Client: The target is an IS204/IS1001/IS1096/IS1165 family transposase from Micrococcales, possibly just one domain: MPDATRCAAARPRSAVYCDRCDLLVGLDGLRVAGVERRGDGVLVIDAESPPGPVGCPECGVVAESAGRKVLVLTDAPMGGTPVRVRWRKRRWRCRQDGCGVRSFTEQNPAVAAANKALTARAVAWAVAQMRRETWIVSD

The starting binder is a nanobody: QVQLVESGGGLVQAGGSLRLSCAASGFTISDSAVAWYRQAPGKEREWVAAIRSYDDTTKYADSVKGRFTISRDNAKNTVYLQMNSLKPEDTAVYYCYVNYNLAYWGQGTQVTVSA

Modelled complex:
Amino acid sequence: MPDATRCAAARPRSAVYCDRCDLLVGLDGLRVAGVERRGDGVLVIDAESPPGPVGCPECGVVAESAGRKVLVLTDAPMGGTPVRVRWRKRRWRCRQDGCGVRSFTEQNPAVAAANKALTARAVAWAVAQMRRETWIVSD
Amino acid sequence: QVQLVESGGGLVQAGGSLRLSCAASGFTISDSAVAWYRQAPGKEREWVAAIRSYDDTTKYADSVKGRFTISRDNAKNTVYLQMNSLKPEDTAVYYCYVNYNLAYWGQGTQVTVSA
């Protein structure tokens, strides 16, 4: 069976990201690095921003990479399938004298608000479900 | 939407000068630090200069100190890079950059310095 819809299947290691998965998944500003299906049927999407220079938000000077940290988010279902996103968030240090920012972490409000366990679209999906139920109750 | 548009690049002889402009839309330029980066063919993008938002403190990469000056015109919502005493090593695509919750890049403007 052809696996034209499969990301990274039998691909060389040099193809870390999947352009087709990026389009299908639609997480603005992130690249899909992998997709797996867990034994319980949950779809798990590995996503990250690619490496590149980033400037300190206070002083503008290029910041030092401080690695990445995984944030696990619940996403909106895809065709009824539960989805989790593992976001490898970038972290940085600012080493500039007189700068009030010592470290900072990647933010992407289009993907998820800070300190949330749900993607922005999972929140929107959940709100839509509650409004449907609230309409039934209030009538 | 946040947008950054660079202009002012071109071909210039060594020792010459150019002024690059970065026009911002979708946000107020004084609210963020603004930086210039450059990328020569086959090399990684490197930081060149930055101007801080609240007090206009400027910082420069060692390779451009004394030759380049970053400045901001809040009335025009624009940041400038004045490049003097240009060298062939300054040949690159120059990018305007802000970190305003997200990294935003301009499209770049080519600077070519002939020997």
């Amino acid at each position: 069976m052809p696996d034209a819809t499969r990301c990274a299947a039998a691909r060389p290691r040099s193809a870390v990201y999947c352009d087709r998965c990026d389009l299908l998944v639609g997480l603005d500003g992130l690249r899909v690095a992998g997709v797996e299906r867990r034994g319980d049927g949950v779809l798990v999407i590995d996503a990250e921003s690619p490496p590149g220079p980033v400037g300190c938000p206070e002083c503008g000077v290029v910041a030092e990479s401080a690695g990445r940290k995984v944030l696990v988010l619940t996403d909106a279902p895809m065709g009824g399938t539960p989805v989790r996103v593992r976001w490898r968030k970038r972290r940085w240090r600012c080493r500039q004298d007189g700068c009030g920012v010592r470290s900072f972490t990647e933010q992407n409000p289009a993907v998820a608000a800070a300190n949330k366990a749900l993607t922005a679209r999972a929140v929107a999906w959940a709100v839509a479900q509650m409004r449907r139920e609230t309409w039934i109750v209030s009538d | 939407q946040v947008q950054l548009v660079e202009s002012g690049g071109g071909l210039v002889q060594a020792g010459g000068s150019l002024r690059l402009s970065c026009a911002a839309s979708g946000f107020t330029i004084s609210d963020s630090a603004v930086a210039w980066y450059r990328q020569a063919p086959g090399k990684e993008r490197e930081w060149v200069a930055a101007i801080r938002s609240y007090d206009d403190t400027t910082k420069y990469a060692d390779s451009v100190k004394g030759r380049f000056t970053i400045s901001r015109d809040n009335a025009k919502n624009t940041v400038y890079l004045q490049m003097n005493s240009l060298k062939p090593e300054d040949t690159a695509v120059y990018y305007c950059y802000v970190n305003y919750n997200l990294a935003y890049w301009g499209q770049g403007t080519q600077v070519t310095v002939s020997a």

How does it sit?

Consultant: All structures and outcomes here are computed; no binder has been made or tested. Numbering is sequential along each chain.

The nanobody cradles the target's loop from Pro53 to Val62. Framework residues Tyr37, Arg45, Trp47 and Trp105 cover its ends. CDR1's Ala33 meets target Cys59, while in CDR2, Ala50 and Lys59 lie against Val61, and Arg52 and Tyr54 engage Glu58. Binder Tyr37, along with CDR3's Tyr97 and Asn99, hydrogen-bonds to the target's Gly55 backbone, and Leu102 reaches target Asn108 and Pro109.

Client: In the first round, do A35L and S53G compromise recognition of the target?

Consultant: Yes, predicted recognition is severely compromised, with no reliable placement for the binder. Ala35 in CDR1 only grazes target Gly60, and Ser53 in CDR2 only grazes Glu58. Leucine may crowd the target, or glycine may loosen CDR2; the pair cannot tell us which.

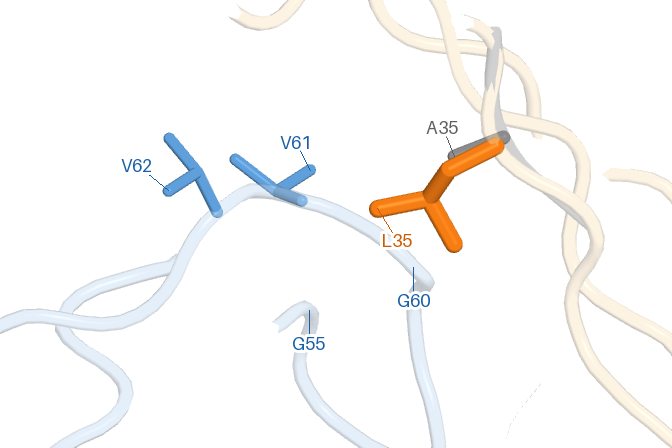
A35L laid onto the earlier pose near target Gly55, Gly60, Val61 and Val62, with the old side chain gray, the new orange and target residues blue. Each close-up shows one of several predicted models, with close polar atoms joined by dashes; the description keeps to bonds found in a majority of the models.

Client: Is Y54W an upgrade?

Consultant: No, more of a predicted sidegrade. Tryptophan rests against target Glu58 as tyrosine does, but without the hydrogen bond, and binder Trp105 loses contact with target Pro53. Neither loss seems costly. The starting design remains the running best.

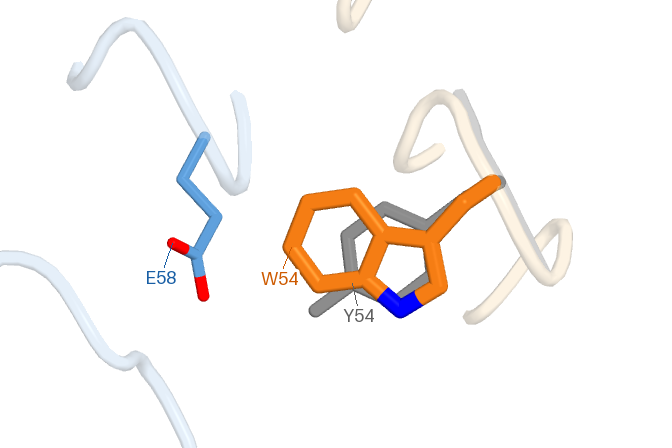
Y54W beside target Glu58.

Client: Do A35G and R52Y confer improved recognition?

Consultant: No, predicted recognition worsens sharply, and no convincing complex forms. Tyrosine cannot reproduce Arg52's salt bridge to target Glu58 and may fit poorly by Cys59. Glycine removes the methyl near target Gly60 and could weaken the binder's fold. Either might be responsible.

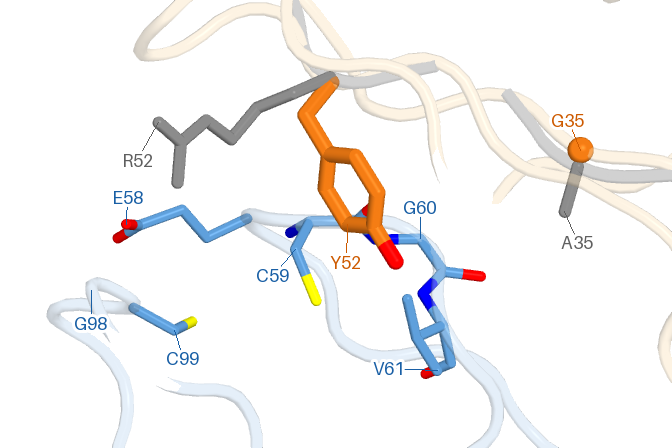
R52Y and A35G laid onto the earlier pose near target Glu58, Cys59, Gly60 and Val61.

Client: Do D31N and S53R compromise recognition?

Consultant: No, predicted recognition improves, and both carry forward into the running best. Position 31 in CDR1 has no stable target contact either way. Where serine merely brushes target Glu58, Arg53 lies against it, pairs with its negative charge and makes a backbone-to-backbone hydrogen bond. Binder Tyr54 lets go of Glu58, and Arg52 stops nestling against it but keeps its salt bridge. Arg53 looks the likelier contributor, though the changes are not separated.

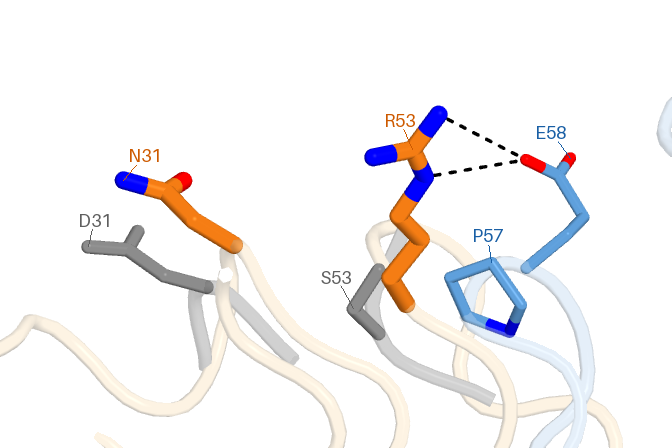
S53R and D31N, with target Pro57 and Glu58.

Client: Is R53N an upgrade?

Consultant: No, a predicted downgrade. The shorter, neutral asparagine scarcely reaches target Glu58, giving up the salt bridge and backbone hydrogen bond. Binder Tyr54 and Arg52 settle back against Glu58, but Arg52's salt bridge goes too. With Asn31 unchanged, this suggests that Arg53 itself matters.

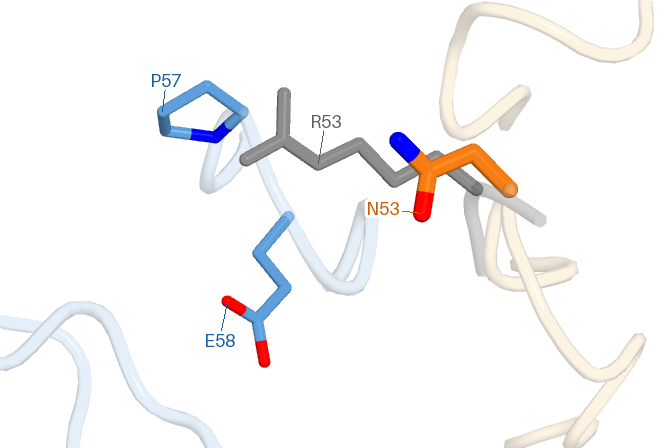
R53N near target Pro57 and Glu58.

Client: Does A50I confer improved recognition?

Consultant: No, predicted recognition is far worse, and the binder has no dependable position. Ala50 sits against target Gly60 and Val61. Glycine lets a partner come right up to the backbone, so there is probably no room for branched isoleucine.

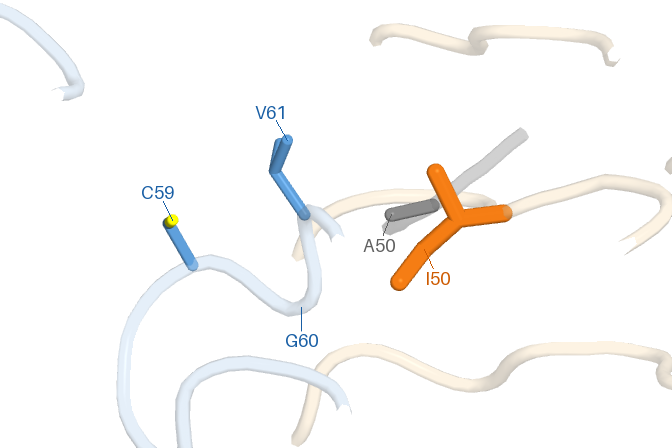
A50I against target Cys59, Gly60 and Val61.

Client: Does A33L compromise recognition?

Consultant: Yes, badly, in the prediction. Ala33's methyl meets target Cys59, whereas the leucine variant yields no trustworthy arrangement. Both side chains are hydrophobic, so size is the likely problem: leucine would hold the target loop away.

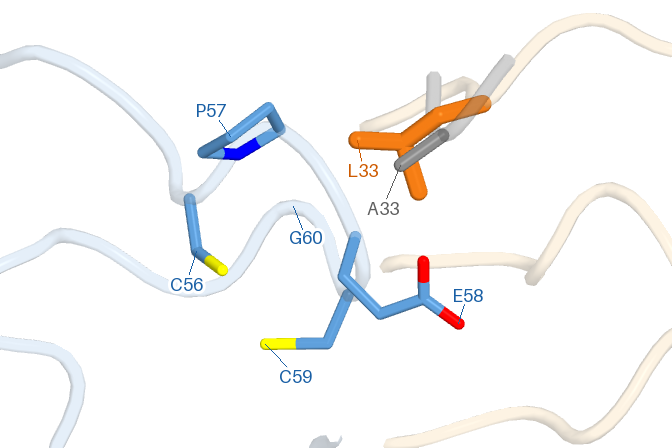
A33L beside the target stretch from Cys56 to Gly60.

Client: Are R52Y and R53S together an upgrade?

Consultant: No, a large predicted downgrade, without a credible binding mode. The pair removes both CDR2 arginines that form salt bridges with target Glu58. Losing that charge is a plausible cause, as is tyrosine's bulk near target Cys59.

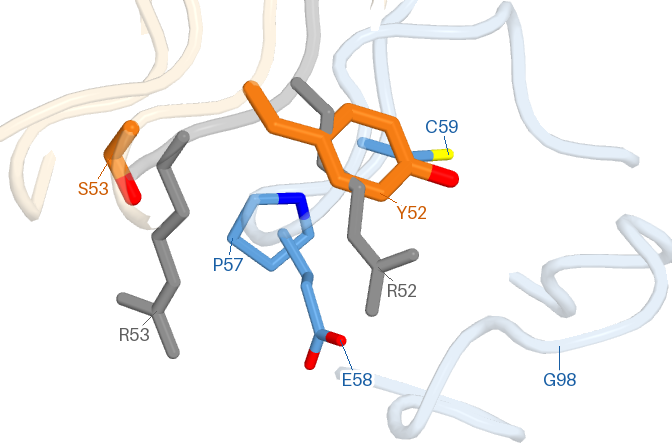
R52Y and R53S near target Pro57, Glu58 and Cys59.

Client: Do R52L and N101T confer improved recognition?

Consultant: No, predicted recognition worsens. Leu52 keeps the contact with target Cys59 but cannot form a salt bridge, and position 101 in CDR3 loses its faint touch on target Gln107 through Pro109.

The binder also seems to shift. Its Ala35 meets target Gly60, and Tyr37 hydrogen-bonds to the Gly60 and Val62 backbones. Meanwhile, binder Ala50 leaves Val61, and Arg53 loses its close fit and backbone bond with Glu58. Neither change can be blamed alone.

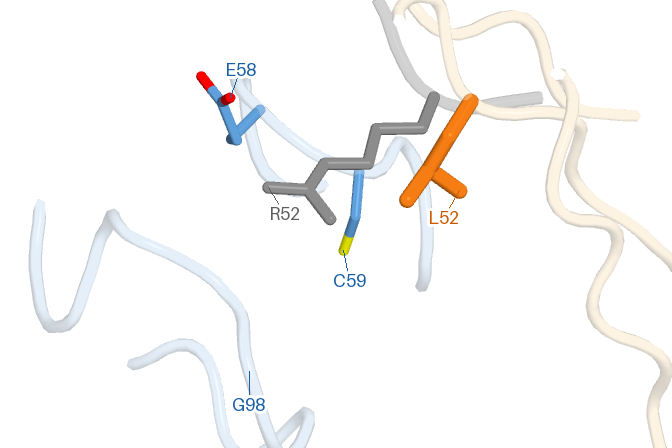
R52L near target Glu58, Cys59 and Gly98.

Client: Does R52Q compromise recognition?

Consultant: No, predicted recognition is essentially unaffected, and the running best keeps Arg52. Glutamine preserves the contact with target Cys59 while dropping the Glu58 salt bridge. That bridge appears dispensable with Arg53 present, so its loss alone probably does not explain the previous round.

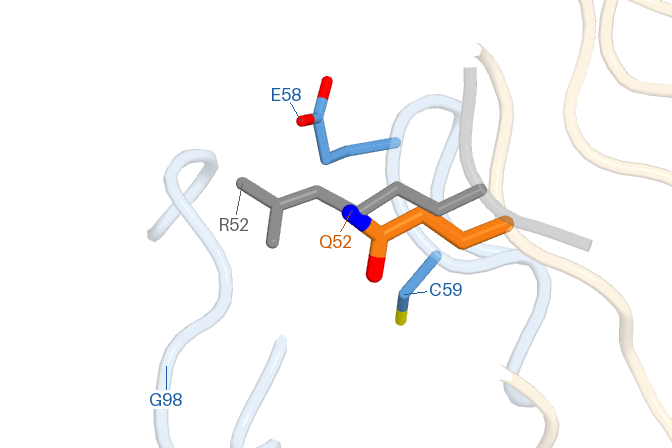
R52Q near target Glu58, Cys59 and Gly98.

Client: Is L102Y an upgrade?

Consultant: Yes, a predicted upgrade, and it joins Asn31 and Arg53 in the running best. This CDR3 position rests on target Asn108 before and after, so the contacts do not explain the gain. A flat ring with a hydroxyl may simply suit that polar neighbor better.

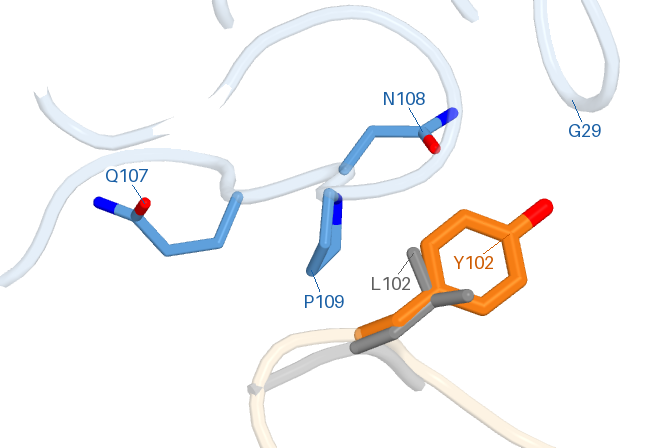
L102Y near target Gly29, Gln107, Asn108 and Pro109.

Client: Do A35L and K59N confer improved recognition?

Consultant: No, predicted recognition falls steeply, leaving no well-defined complex. In the running best, Lys59 lies along target Val61 and hydrogen-bonds to Gln96, a span asparagine may be too short for. Leu35 again adds bulk near target Gly60. Its presence in the first round too makes it suspect, but it is never tried alone.

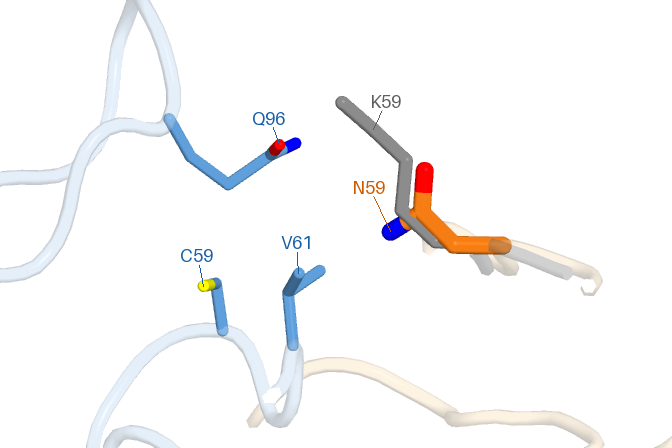
K59N near target Cys59, Val61 and Gln96.

Client: Does I51T compromise recognition?

Consultant: No, predicted recognition is about the same. Either residue at this CDR2 position only skims target Cys59, so the added polarity probably has little bearing on the interface. Ile51 stays.

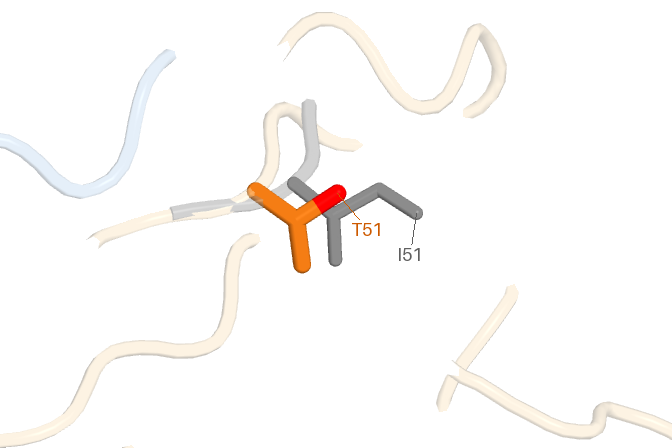
I51T, with no target residue close enough to be drawn.

Client: Are A33Y and A50Y together an upgrade?

Consultant: No, a major predicted downgrade, with no believable docking. Aromatic rings replace the methyls facing target Cys59, Gly60 and Val61. Crowding is the natural inference, consistent with the separate results for A33L and A50I.

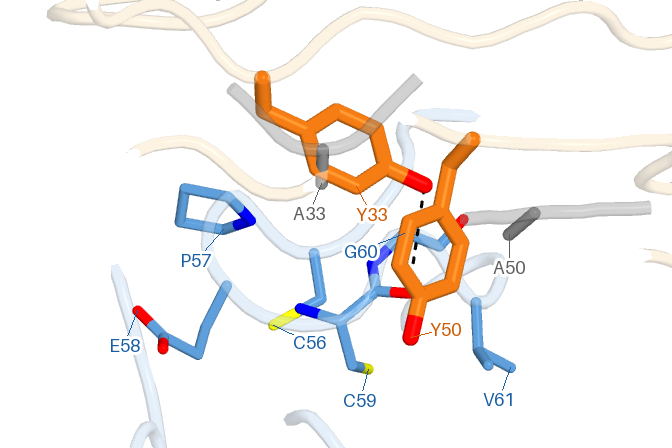
A33Y and A50Y along the target stretch from Cys56 to Val61.

Client: Does N101Y confer improved recognition?

Consultant: No, predicted recognition worsens. Asparagine lightly brushes target Gln107, Asn108 and Pro109, while tyrosine brushes only Gln107 and Pro109. Binder Trp105 also loses target Pro53, but that happens with Y54W at no evident cost, so the contacts offer no clear explanation.

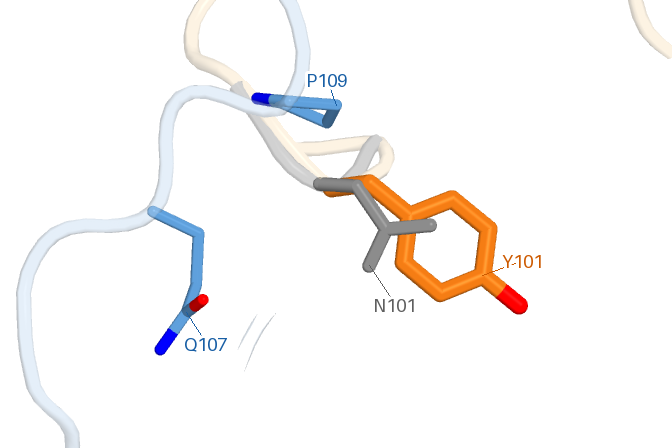
N101Y near target Gln107 and Pro109.

Client: Which design is best overall?

Consultant: The one carrying D31N, S53R and L102Y: QVQLVESGGGLVQAGGSLRLSCAASGFTISNSAVAWYRQAPGKEREWVAAIRRYDDTTKYADSVKGRFTISRDNAKNTVYLQMNSLKPEDTAVYYCYVNYNYAYWGQGTQVTVSA

It is predicted to be far better than the start, though its modelled interface is only moderately confident. Here Arg53 keeps its close fit and backbone bond with target Glu58, while the salt bridge comes from Arg52.

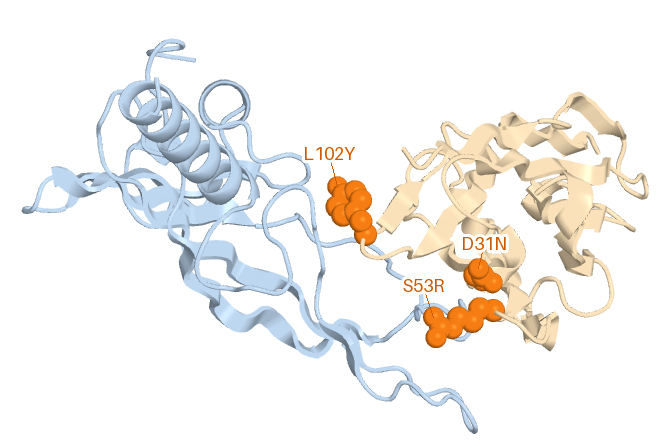
The whole final complex, with the target pale blue, the binder pale orange and side chains that differ from the start as orange spheres.

Client: So what does this target want from a binder?

Consultant: The predictions favor a close fit around its loop from Pro53 to Val62. That means small side chains, here alanines, at binder positions 33 and 50, and arginine at 53 to engage target Glu58. Position 52 accepts arginine or glutamine, 54 accepts tyrosine or tryptophan, and 102 prefers tyrosine to leucine against target Asn108.

The modelled interface also relies on binder Tyr37, Arg45, Trp47 and Trp105 covering the loop's ends, and on Tyr97 and Asn99 hydrogen-bonding to the target's Gly55 backbone, though none of these is varied.

Above all, the predictions argue against bulk at binder positions 33 and 50, and they also disfavor asparagine at 53 and tyrosine at 101. Keeping Ala35 and Lys59 and avoiding tyrosine or leucine at 52 looks prudent, but that evidence comes only from paired changes.